# Shaping a Nanobody Interface on the Cell Division Protein ZapA

The target was ZapA from a Hyphomicrobiaceae bacterium, a protein that helps organize the bacterial division machinery. Structures and outcomes here are all computed predictions; no assay was run.

Target sequence: MIFRSMGQVSVTLNSRSYRLACEDGEEARLVELATHVKERVDALTTEFGQVGDERLLLMAALLIADELWDTREALEVQIEEATEMLRQLTEPDAPASEDDKSSGEAAKTA

Starting nanobody: DVQLQASGGGSVQAGGSLRLSCVASQNISNAISVGWYRQVPGSQRERVALIMGLLADYAGSVEGRFTISRDNAKNSIYLQMNNLKPEDSAVYYCRASYDSPYWGQGTQVTVSS

A model of the two together, with the target as the first chain:
């Protein structure tokens, strides 16, 4: 074979059903993601009322994008802090000798 | 359980300004939405302004005159009301929604012509 059939998930947002194809085995993941989107759509409908399906989905996408942007910025800060901490722990103890373990387990540094 | 304490109401002549404040007992950064509503006796409470994430919405009657804002560090929600009109006279209630909505006790705004 085999030409495997694509998986399929139905999602209901604001009383409308959407059918989505996915790779076999990705159904549970897609449902989980759709549930996350549905939570925002439901909250938006409760707070703003019926503003139209296209506008509602745009608003939900913007909320999710904003959360993503905040998470990426927070992660970048944490990575920069960890990188500096690692640099302080490993420098300047990397001379050209084979005694690279004397600086407190250079295993933290590759 | 969230408690909201509203303040800043008062009497002002038409064309004047007031700033309402509302302090929450829980971190408002965790709220799904925050907003201000108002009610005139005998009428239903109406939404004036709402923030959900980066999104904001205003009643048409106040757009351009009122500005909602929040300060997550102070757990506070504000309503700047400019160019007030007699029809803006009402009890103003702040609201924060988490798992369920929570309301402040209200603060009276009276605008005289």
């Amino acid at each position: 074979m085999i030409f495997r059939s694509m998986g399929q998930v139905s999602v209901t947002l604001n009383s409308r059903s959407y059918r989505l194809a996915c790779e076999d085995g990705e159904e549970a993941r897609l449902v989980e993601l759709a549930t996350h989107v549905k939570e925002r759509v439901d909250a938006l409908t409760t707070e703003f009322g019926q503003v139209g399906d296209e506008r509602l989905l745009l608003m939900a996408a913007l909320l999710i994008a904003d959360e993503l942007w905040d998470t990426r910025e927070a992660l970048e800060v944490q990575i920069e802090e960890a990188t500096e901490m690692l640099r302080q722990l490993t420098e300047p103890d990397a001379p050209a000798s084979e005694d690279d373990k004397s600086s407190g387990e250079a295993a933290k540094t590759a | 359980d969230v408690q909201l304490q509203a303040s800043g109401g008062g009497s002002v002549q038409a064309g004047g300004s007031l700033r309402l404040s509302c302090v929450a007992s829980q971190n408002i950064s965790n709220a799904i939405s925050v907003g201000w509503y108002r009610q005139v006796p005998g009428s239903q409470r109406e939404r004036v302004a709402l923030i959900m994430g980066l999104l904001a919405d205003y009643a048409g009657s106040v757009e351009g005159r009122f500005t909602i804002s929040r300060d997550n560090a102070k757990n506070s929600i504000y309503l700047q009301m400019n160019n007030l009109k007699p029809e803006d006279s009402a009890v103003y209630y702040c609201r924060a929604s988490y798992d369920s909505p929570y309301w402040g006790q209200g603060t009276q705004v009276t605008v005289s012509s």

Residues are numbered sequentially along each chain, not by an antibody scheme. In the starting model, the nanobody sat on two helical stretches of ZapA and the loop between them, mostly through its second binding loop, CDR2. There L50, M52, L54 and L55 covered a largely greasy surface built from the target's A43, L44, F48, M59 and L63, with L54 also against the acidic D66. D57 lay on the target's F48. The target's E47 was the polar center: the binder's S33 (CDR1) and R47 (framework) hydrogen-bonded to it, R47 through E47's backbone, and R95 (CDR3) formed a salt bridge with it.

Each candidate below was compared with the template, meaning the best design up to that point.

## 1. L54F, L55F, R95F and S97N

The first candidate carried four swaps. In CDR2, L54 had rested on the target's L63 and D66, and L55 on M59 and L63. In CDR3, R95 had paired with E47, while S97 only grazed it.

For the L54F, L55F, R95F, S97N variant, binding to the target probably deteriorates. The template was kept. The model gave no reliable placement, so new contacts cannot be read. Losing R95's positive charge opposite E47 may have contributed, but the four swaps cannot be separated.

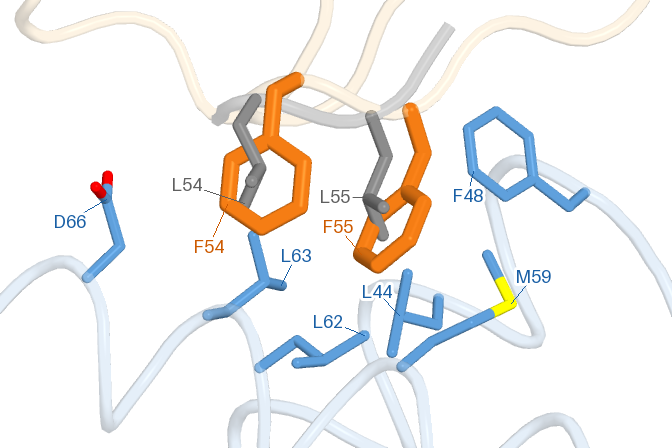
Close-up of L54F and L55F, with the old side chains gray, the new ones orange and the target's L44, F48, M59, L62, L63 and D66 blue. The close-ups each come from a single predicted structure, whose polar contacts are dashed; the text follows the consensus of the predictions, so the two can differ.

## 2. L54P and D57W

Both swaps fell in CDR2 of the unchanged template. L54 touched the target's L63 and D66; D57 lay on F48.

Against the template, L54P with D57W is predicted to leave the nanobody a poorer binder, and neither swap was kept. The new side chains could not be placed with confidence. Proline stiffens a backbone, which may have disturbed the loop, though tryptophan's bulk could equally be to blame.

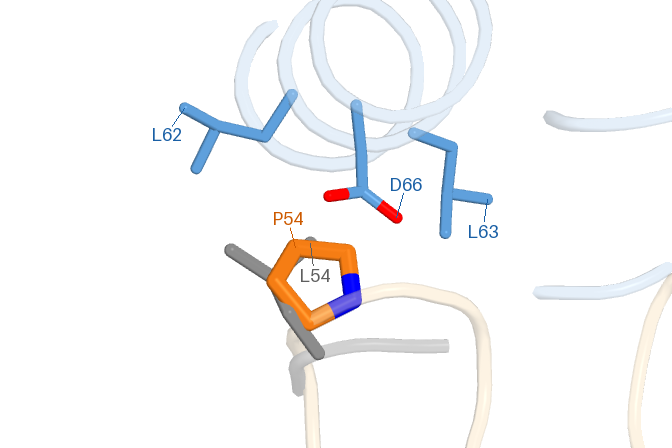
Close-up of L54P, with the target's L62, L63 and D66.

## 3. S33N, M52Y, L55M and S97K

This candidate changed S33, which hydrogen-bonded to the target's E47 and lay against it; M52, which covered A43, L44, E47, F48 and L63; L55, on M59 and L63; and S97, at the edge of E47.

According to the structural model, the four swaps together decrease binding to the target. The template stood. No trustworthy pose emerged, and the old contacts do not explain the result: K97, for one, brought a positive charge toward acidic E47, which looks favorable on paper.

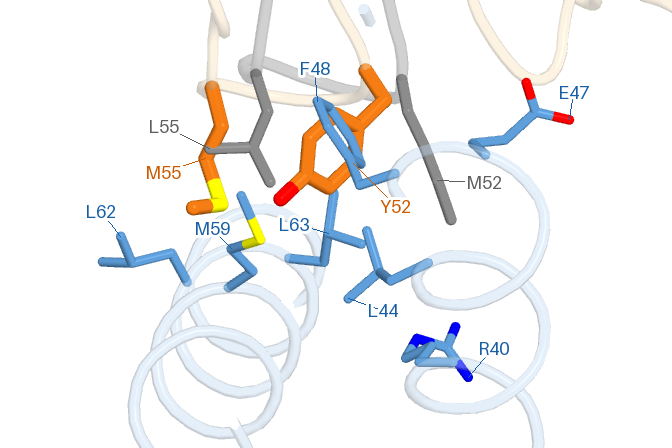
Close-up of M52Y and L55M, with the target's R40, L44, E47, F48, M59, L62 and L63.

## 4. G53K, D57N, S97R and S100G

Two swaps were in CDR2 and two in CDR3. G53 barely met the target's L63, D57 lay on F48, S97 brushed E47, and S100 had no lasting contact.

For the G53K, D57N, S97R, S100G variant, binding to the target probably improves, and it became the new template. K53 now lay along L63, N57 stayed on F48, and R97 formed a salt bridge with E47. G100 still touched nothing steadily. Nearby, L55 gained F48 while L54 lost L63. The new charge pair at E47 is a plausible contributor, but the swaps arrived together.

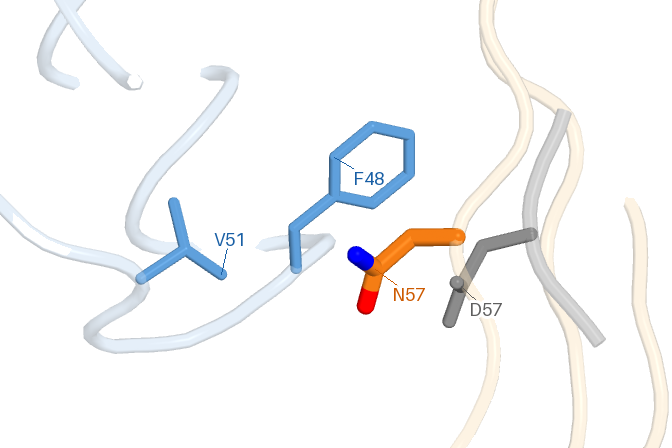
Close-up of D57N, with the target's F48 and V51.

## 5. L50K, M52I, L54H and A56L

All four swaps were in CDR2. In the template, L50 lay on the target's E47 and F48, M52 on A43, L44, E47 and F48, and L54 on D66; A56 only skimmed F48.

Against the template, this combination is predicted to leave the nanobody a much poorer binder, so it was dropped. The model could not settle on a pose. A charged lysine suits greasy F48 less well than leucine does, which may be part of the reason, but no single swap can be blamed.

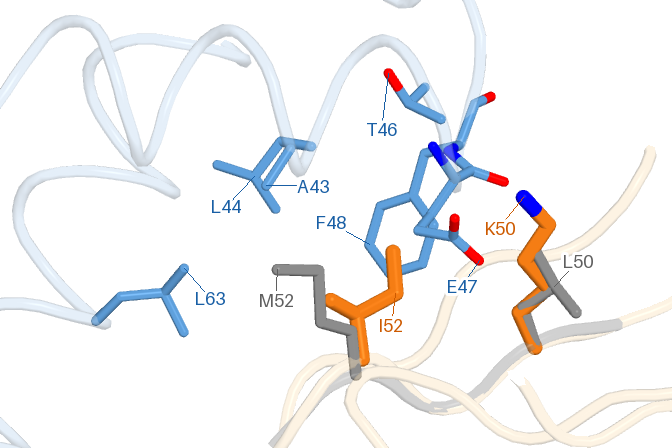
Close-up of L50K and M52I, laid onto the earlier design's pose, with the target's A43, L44, T46, E47, F48 and L63.

## 6. M52Y

This was a single swap at the middle of CDR2, where M52 covered the target's A43, L44, E47 and F48.

According to the structural model, M52Y increases binding to the target, and it was carried forward. Y52 covered the same four residues, while S33 lost its packing on E47 and R95 its salt bridge there. The contact list therefore shows no gain. One inference is that tyrosine, aromatic with a polar hydroxyl, suits a patch that mixes greasy residues with a charged one.

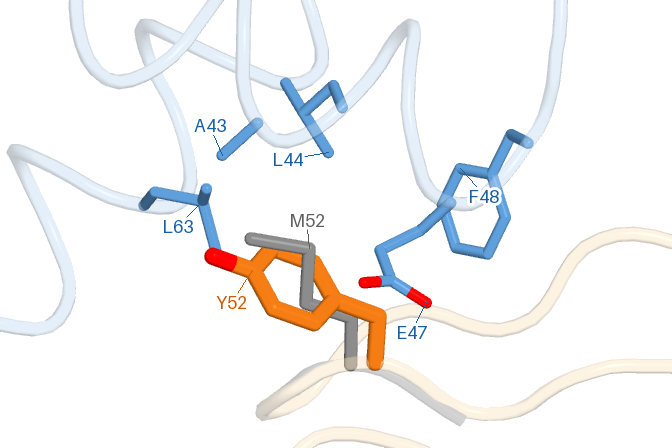
Close-up of M52Y, with the target's A43, L44, E47, F48 and L63.

## 7. K53G and R97D

One swap was in CDR2 and one in CDR3. K53 lay along the target's L63, and R97 held its salt bridge with E47.

For the K53G, R97D variant, binding to the target probably deteriorates sharply. The template did not change. No dependable placement was available. D97 would have set a negative charge near the negative E47, a likely source of repulsion, although the loss of K53 may also have counted.

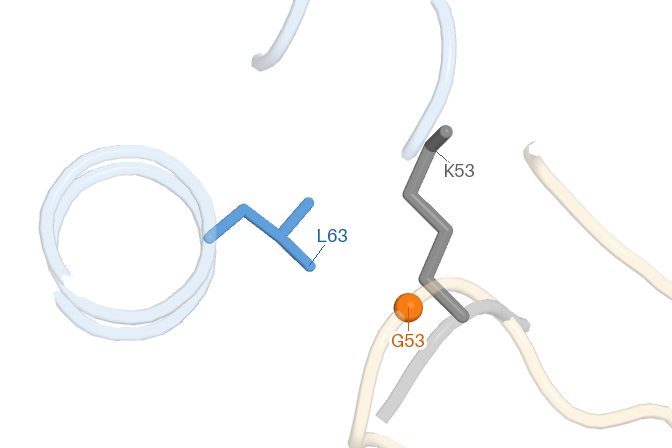
Close-up of K53G, with the target's L63.

## 8. R97G

This swap tested position 97 alone, removing the side chain that paired with the target's E47.

Against the template, R97G is predicted to leave the nanobody a poorer binder, so R97 stayed. G97 made no steady contact. Y52 reached L63 and R95 took up a salt bridge with E47, yet these gains apparently did not compensate for the charge lost at 97.

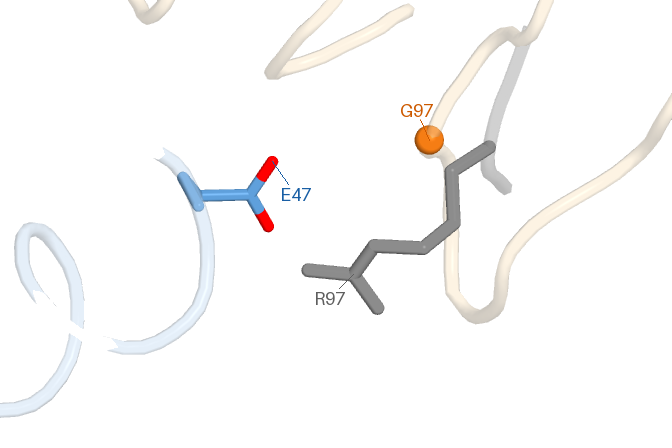
Close-up of R97G, with the target's E47.

## 9. L55A

Another single swap, this one trimmed L55, which lay in CDR2 against the target's F48, M59 and L63.

According to the structural model, L55A strongly decreases binding to the target, and L55 was retained. The variant had no reliable pose. Alanine is also hydrophobic but much smaller, so it probably covered too little of this greasy surface.

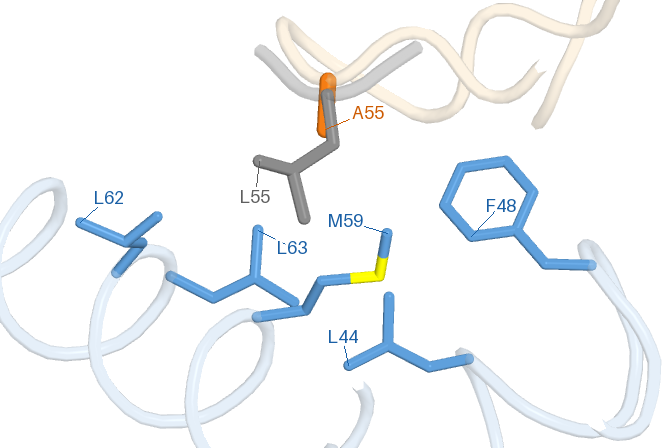
Close-up of L55A, laid onto the earlier design's pose, with the target's L44, F48, M59, L62 and L63.

## 10. L54I and A56L

These two CDR2 swaps changed L54, which lay on the target's L63 and D66, and A56, which lightly touched F48 and M59.

For the L54I, A56L variant, binding to the target probably deteriorates, and the template remained in place. I54 kept D66 but lost L63, and the larger L56 still only skimmed F48. L55 lost its packing on F48. Y52 gained L63 and R95 a salt bridge with E47. The weakened greasy contacts may outweigh those gains, but the pair cannot be split.

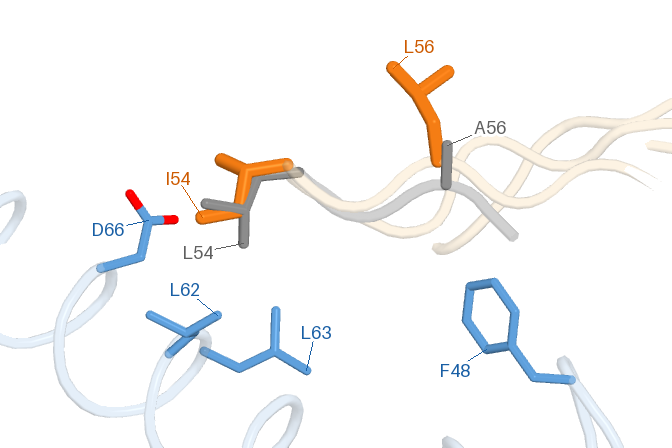
Close-up of L54I and A56L, with the target's F48, L62, L63 and D66.

## 11. K53R and L54Y

Here neighboring CDR2 residues changed together: K53, on the target's L63, and L54, on L63 and D66.

Against the template, K53R with L54Y is predicted to leave the nanobody a much poorer binder; both swaps were discarded. No firm pose was found. Since arginine keeps lysine's positive charge, charge loss is not the explanation. Tyrosine's greater bulk at 54 is a possible one.

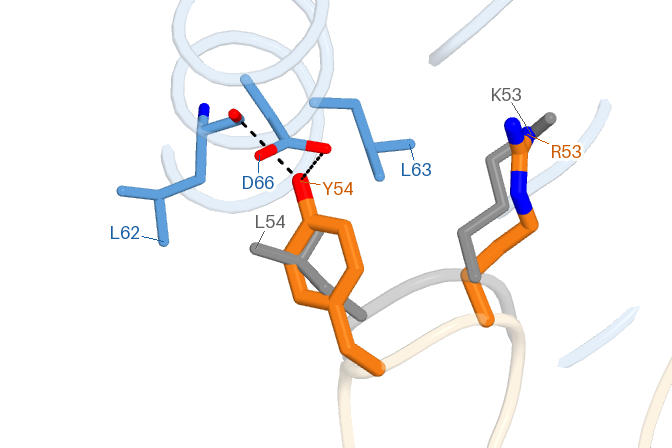
Close-up of K53R and L54Y, with the target's L62, L63 and D66.

## 12. L50H and K53A

Both swaps were in CDR2. L50 lay on the target's E47 and F48, and K53 along L63.

According to the structural model, L50H with K53A strongly decreases binding to the target. The template was unaltered. The new contacts could not be resolved. Histidine is more polar than leucine and probably a weaker partner for F48, but K53A may share the blame.

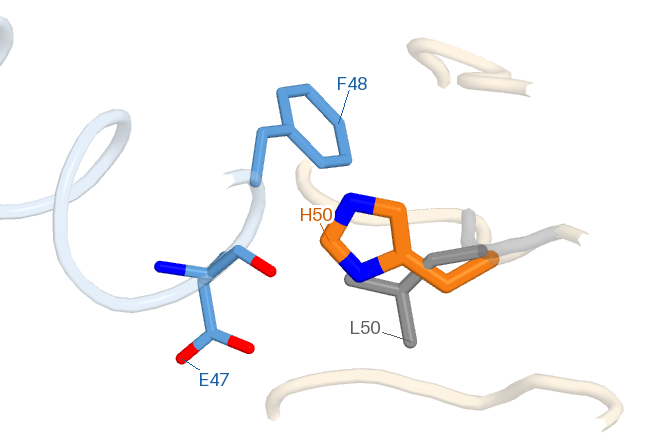
Close-up of L50H, laid onto the earlier design's pose, with the target's E47 and F48.

## 13. I32V and L50V

Each swap replaced a greasy side chain with a slightly smaller one. I32, in CDR1, grazed the target's E47; L50, in CDR2, lay on E47 and F48.

For the I32V, L50V variant, binding to the target probably improves, and it became the new template. V32 still grazed E47, while V50 kept F48 and let go of E47. S33 regained its packing on E47, and R47 exchanged a hydrogen bond to F48's backbone for one to T46's. Valine preserved the hydrophobic match to F48, but the contacts do not show which swap helped, or why.

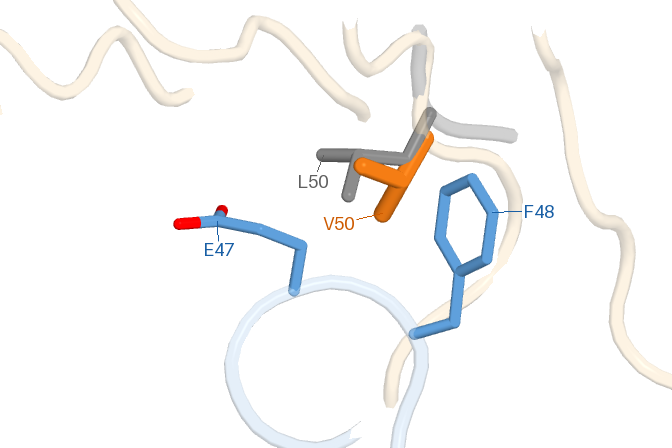
Close-up of L50V, with the target's E47 and F48.

## 14. L55V

This single swap shortened L55, which lay on the target's F48, M59 and L63.

Against the template, L55V is predicted to leave the nanobody a poorer binder, so leucine was kept. V55 held F48 and M59 but lost L63. Y52 and L54 both picked up L63, apparently without making up the difference. Valine's smaller size probably explains the lost contact.

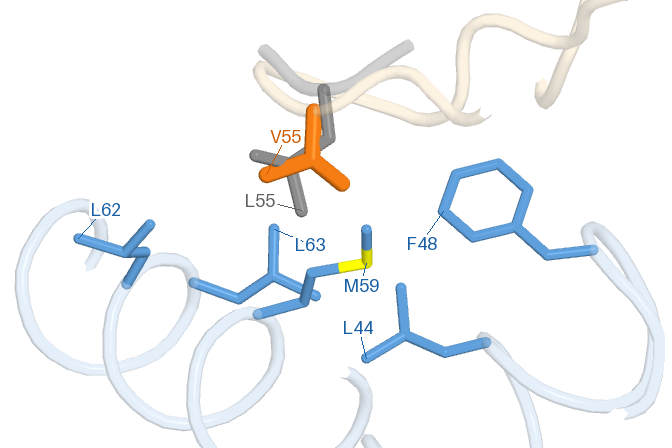
Close-up of L55V, with the target's L44, F48, M59, L62 and L63.

## 15. S33K, Y52F, L55I and N57E

This candidate changed S33, hydrogen-bonded to the target's E47; Y52, on A43, L44, E47 and F48; L55, on F48, M59 and L63; and N57, which lay on F48 and hydrogen-bonded to R55.

According to the structural model, the four swaps together strongly decrease binding to the target, and none was adopted. No pose could be trusted. Simple charge matching does not explain this: K33 near E47 and E57 near R55 would both seem attractive.

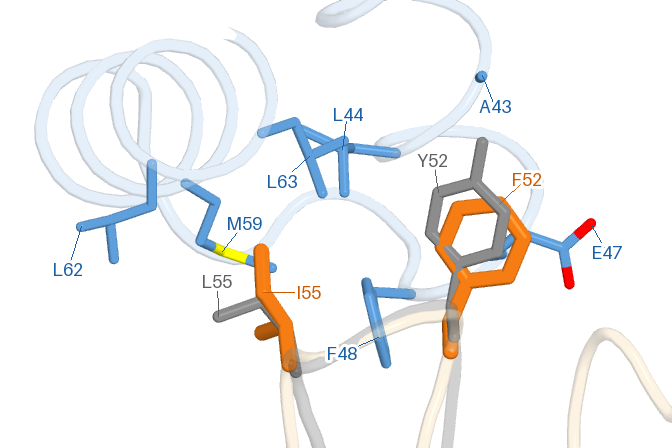
Close-up of Y52F and L55I, with the target's A43, L44, E47, F48, M59, L62 and L63.

## 16. L55P and R97I

One swap was in CDR2 and one in CDR3. L55 lay on the target's F48, M59 and L63, and R97 paired with E47.

For the L55P, R97I variant, binding to the target probably deteriorates sharply, and the template was retained. The model offered no clear placement. Isoleucine cannot form a salt bridge with E47, which probably hurt, but L55P changed a key greasy contact at the same time.

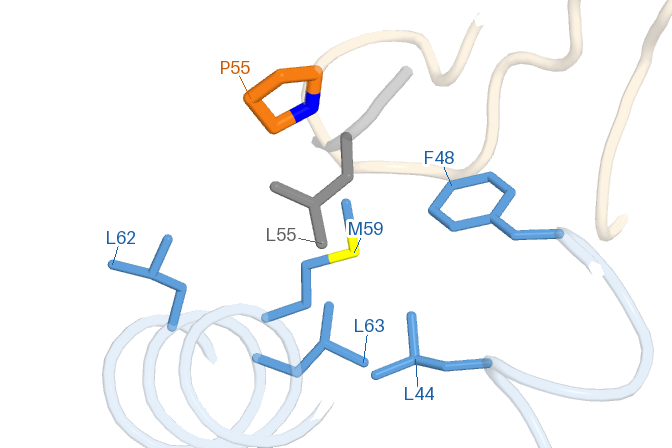
Close-up of L55P, laid onto the earlier design's pose, with the target's L44, F48, M59, L62 and L63.

## The final design

The best design was the template set by I32V and L50V. It also carried M52Y, G53K, D57N, S97R and S100G, and is predicted to bind much better than the starting nanobody. Its modelled interface merits moderate confidence.

Final sequence: DVQLQASGGGSVQAGGSLRLSCVASQNISNAVSVGWYRQVPGSQRERVAVIYKLLANYAGSVEGRFTISRDNAKNSIYLQMNNLKPEDSAVYYCRARYDGPYWGQGTQVTVSS

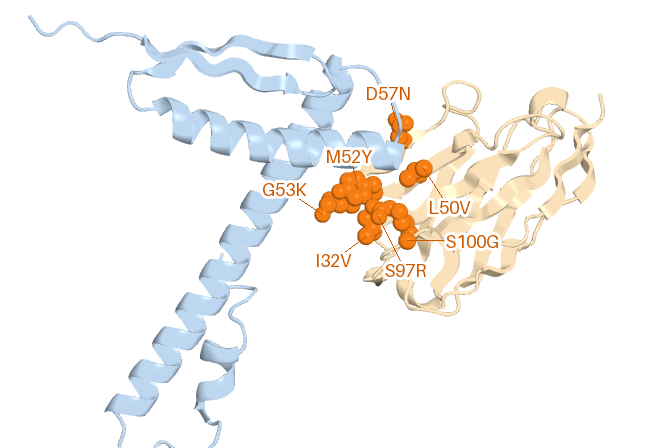
The whole final complex, with the target pale blue, the binder pale orange, and the side chains that differ from the start shown as orange spheres.

## What this target wants from a binder

The predictions favor a greasy CDR2 with a positive charge beside it. Position 55 gives the clearest lesson: it wants leucine, to cover the target's F48, M59 and L63. Alanine and valine were each predicted to be worse on their own, and phenylalanine, methionine, isoleucine and proline appeared only in losing combinations.

Position 52 favors tyrosine over methionine against A43, L44, E47 and F48. Position 97 favors arginine to pair with E47: glycine alone was worse, and aspartate and isoleucine sat in candidates that fell far behind.

Other positions carry more doubt. Valine at 50 suits F48, though it arrived with I32V; lysine and histidine there belonged to much weaker candidates. Leucine at 54 outlasted every replacement, but none was tried alone. Lysine at 53, against L63, and asparagine at 57, near F48 and R55, came in with a successful group. S33 is best left to its hydrogen bond with E47, since its replacements appeared only in losing groups.

The predictions advise against shrinking L55, removing the positive charge at 97, or placing a negative one there. They also caution that a swap that looks sensible by charge alone can still belong to a losing candidate.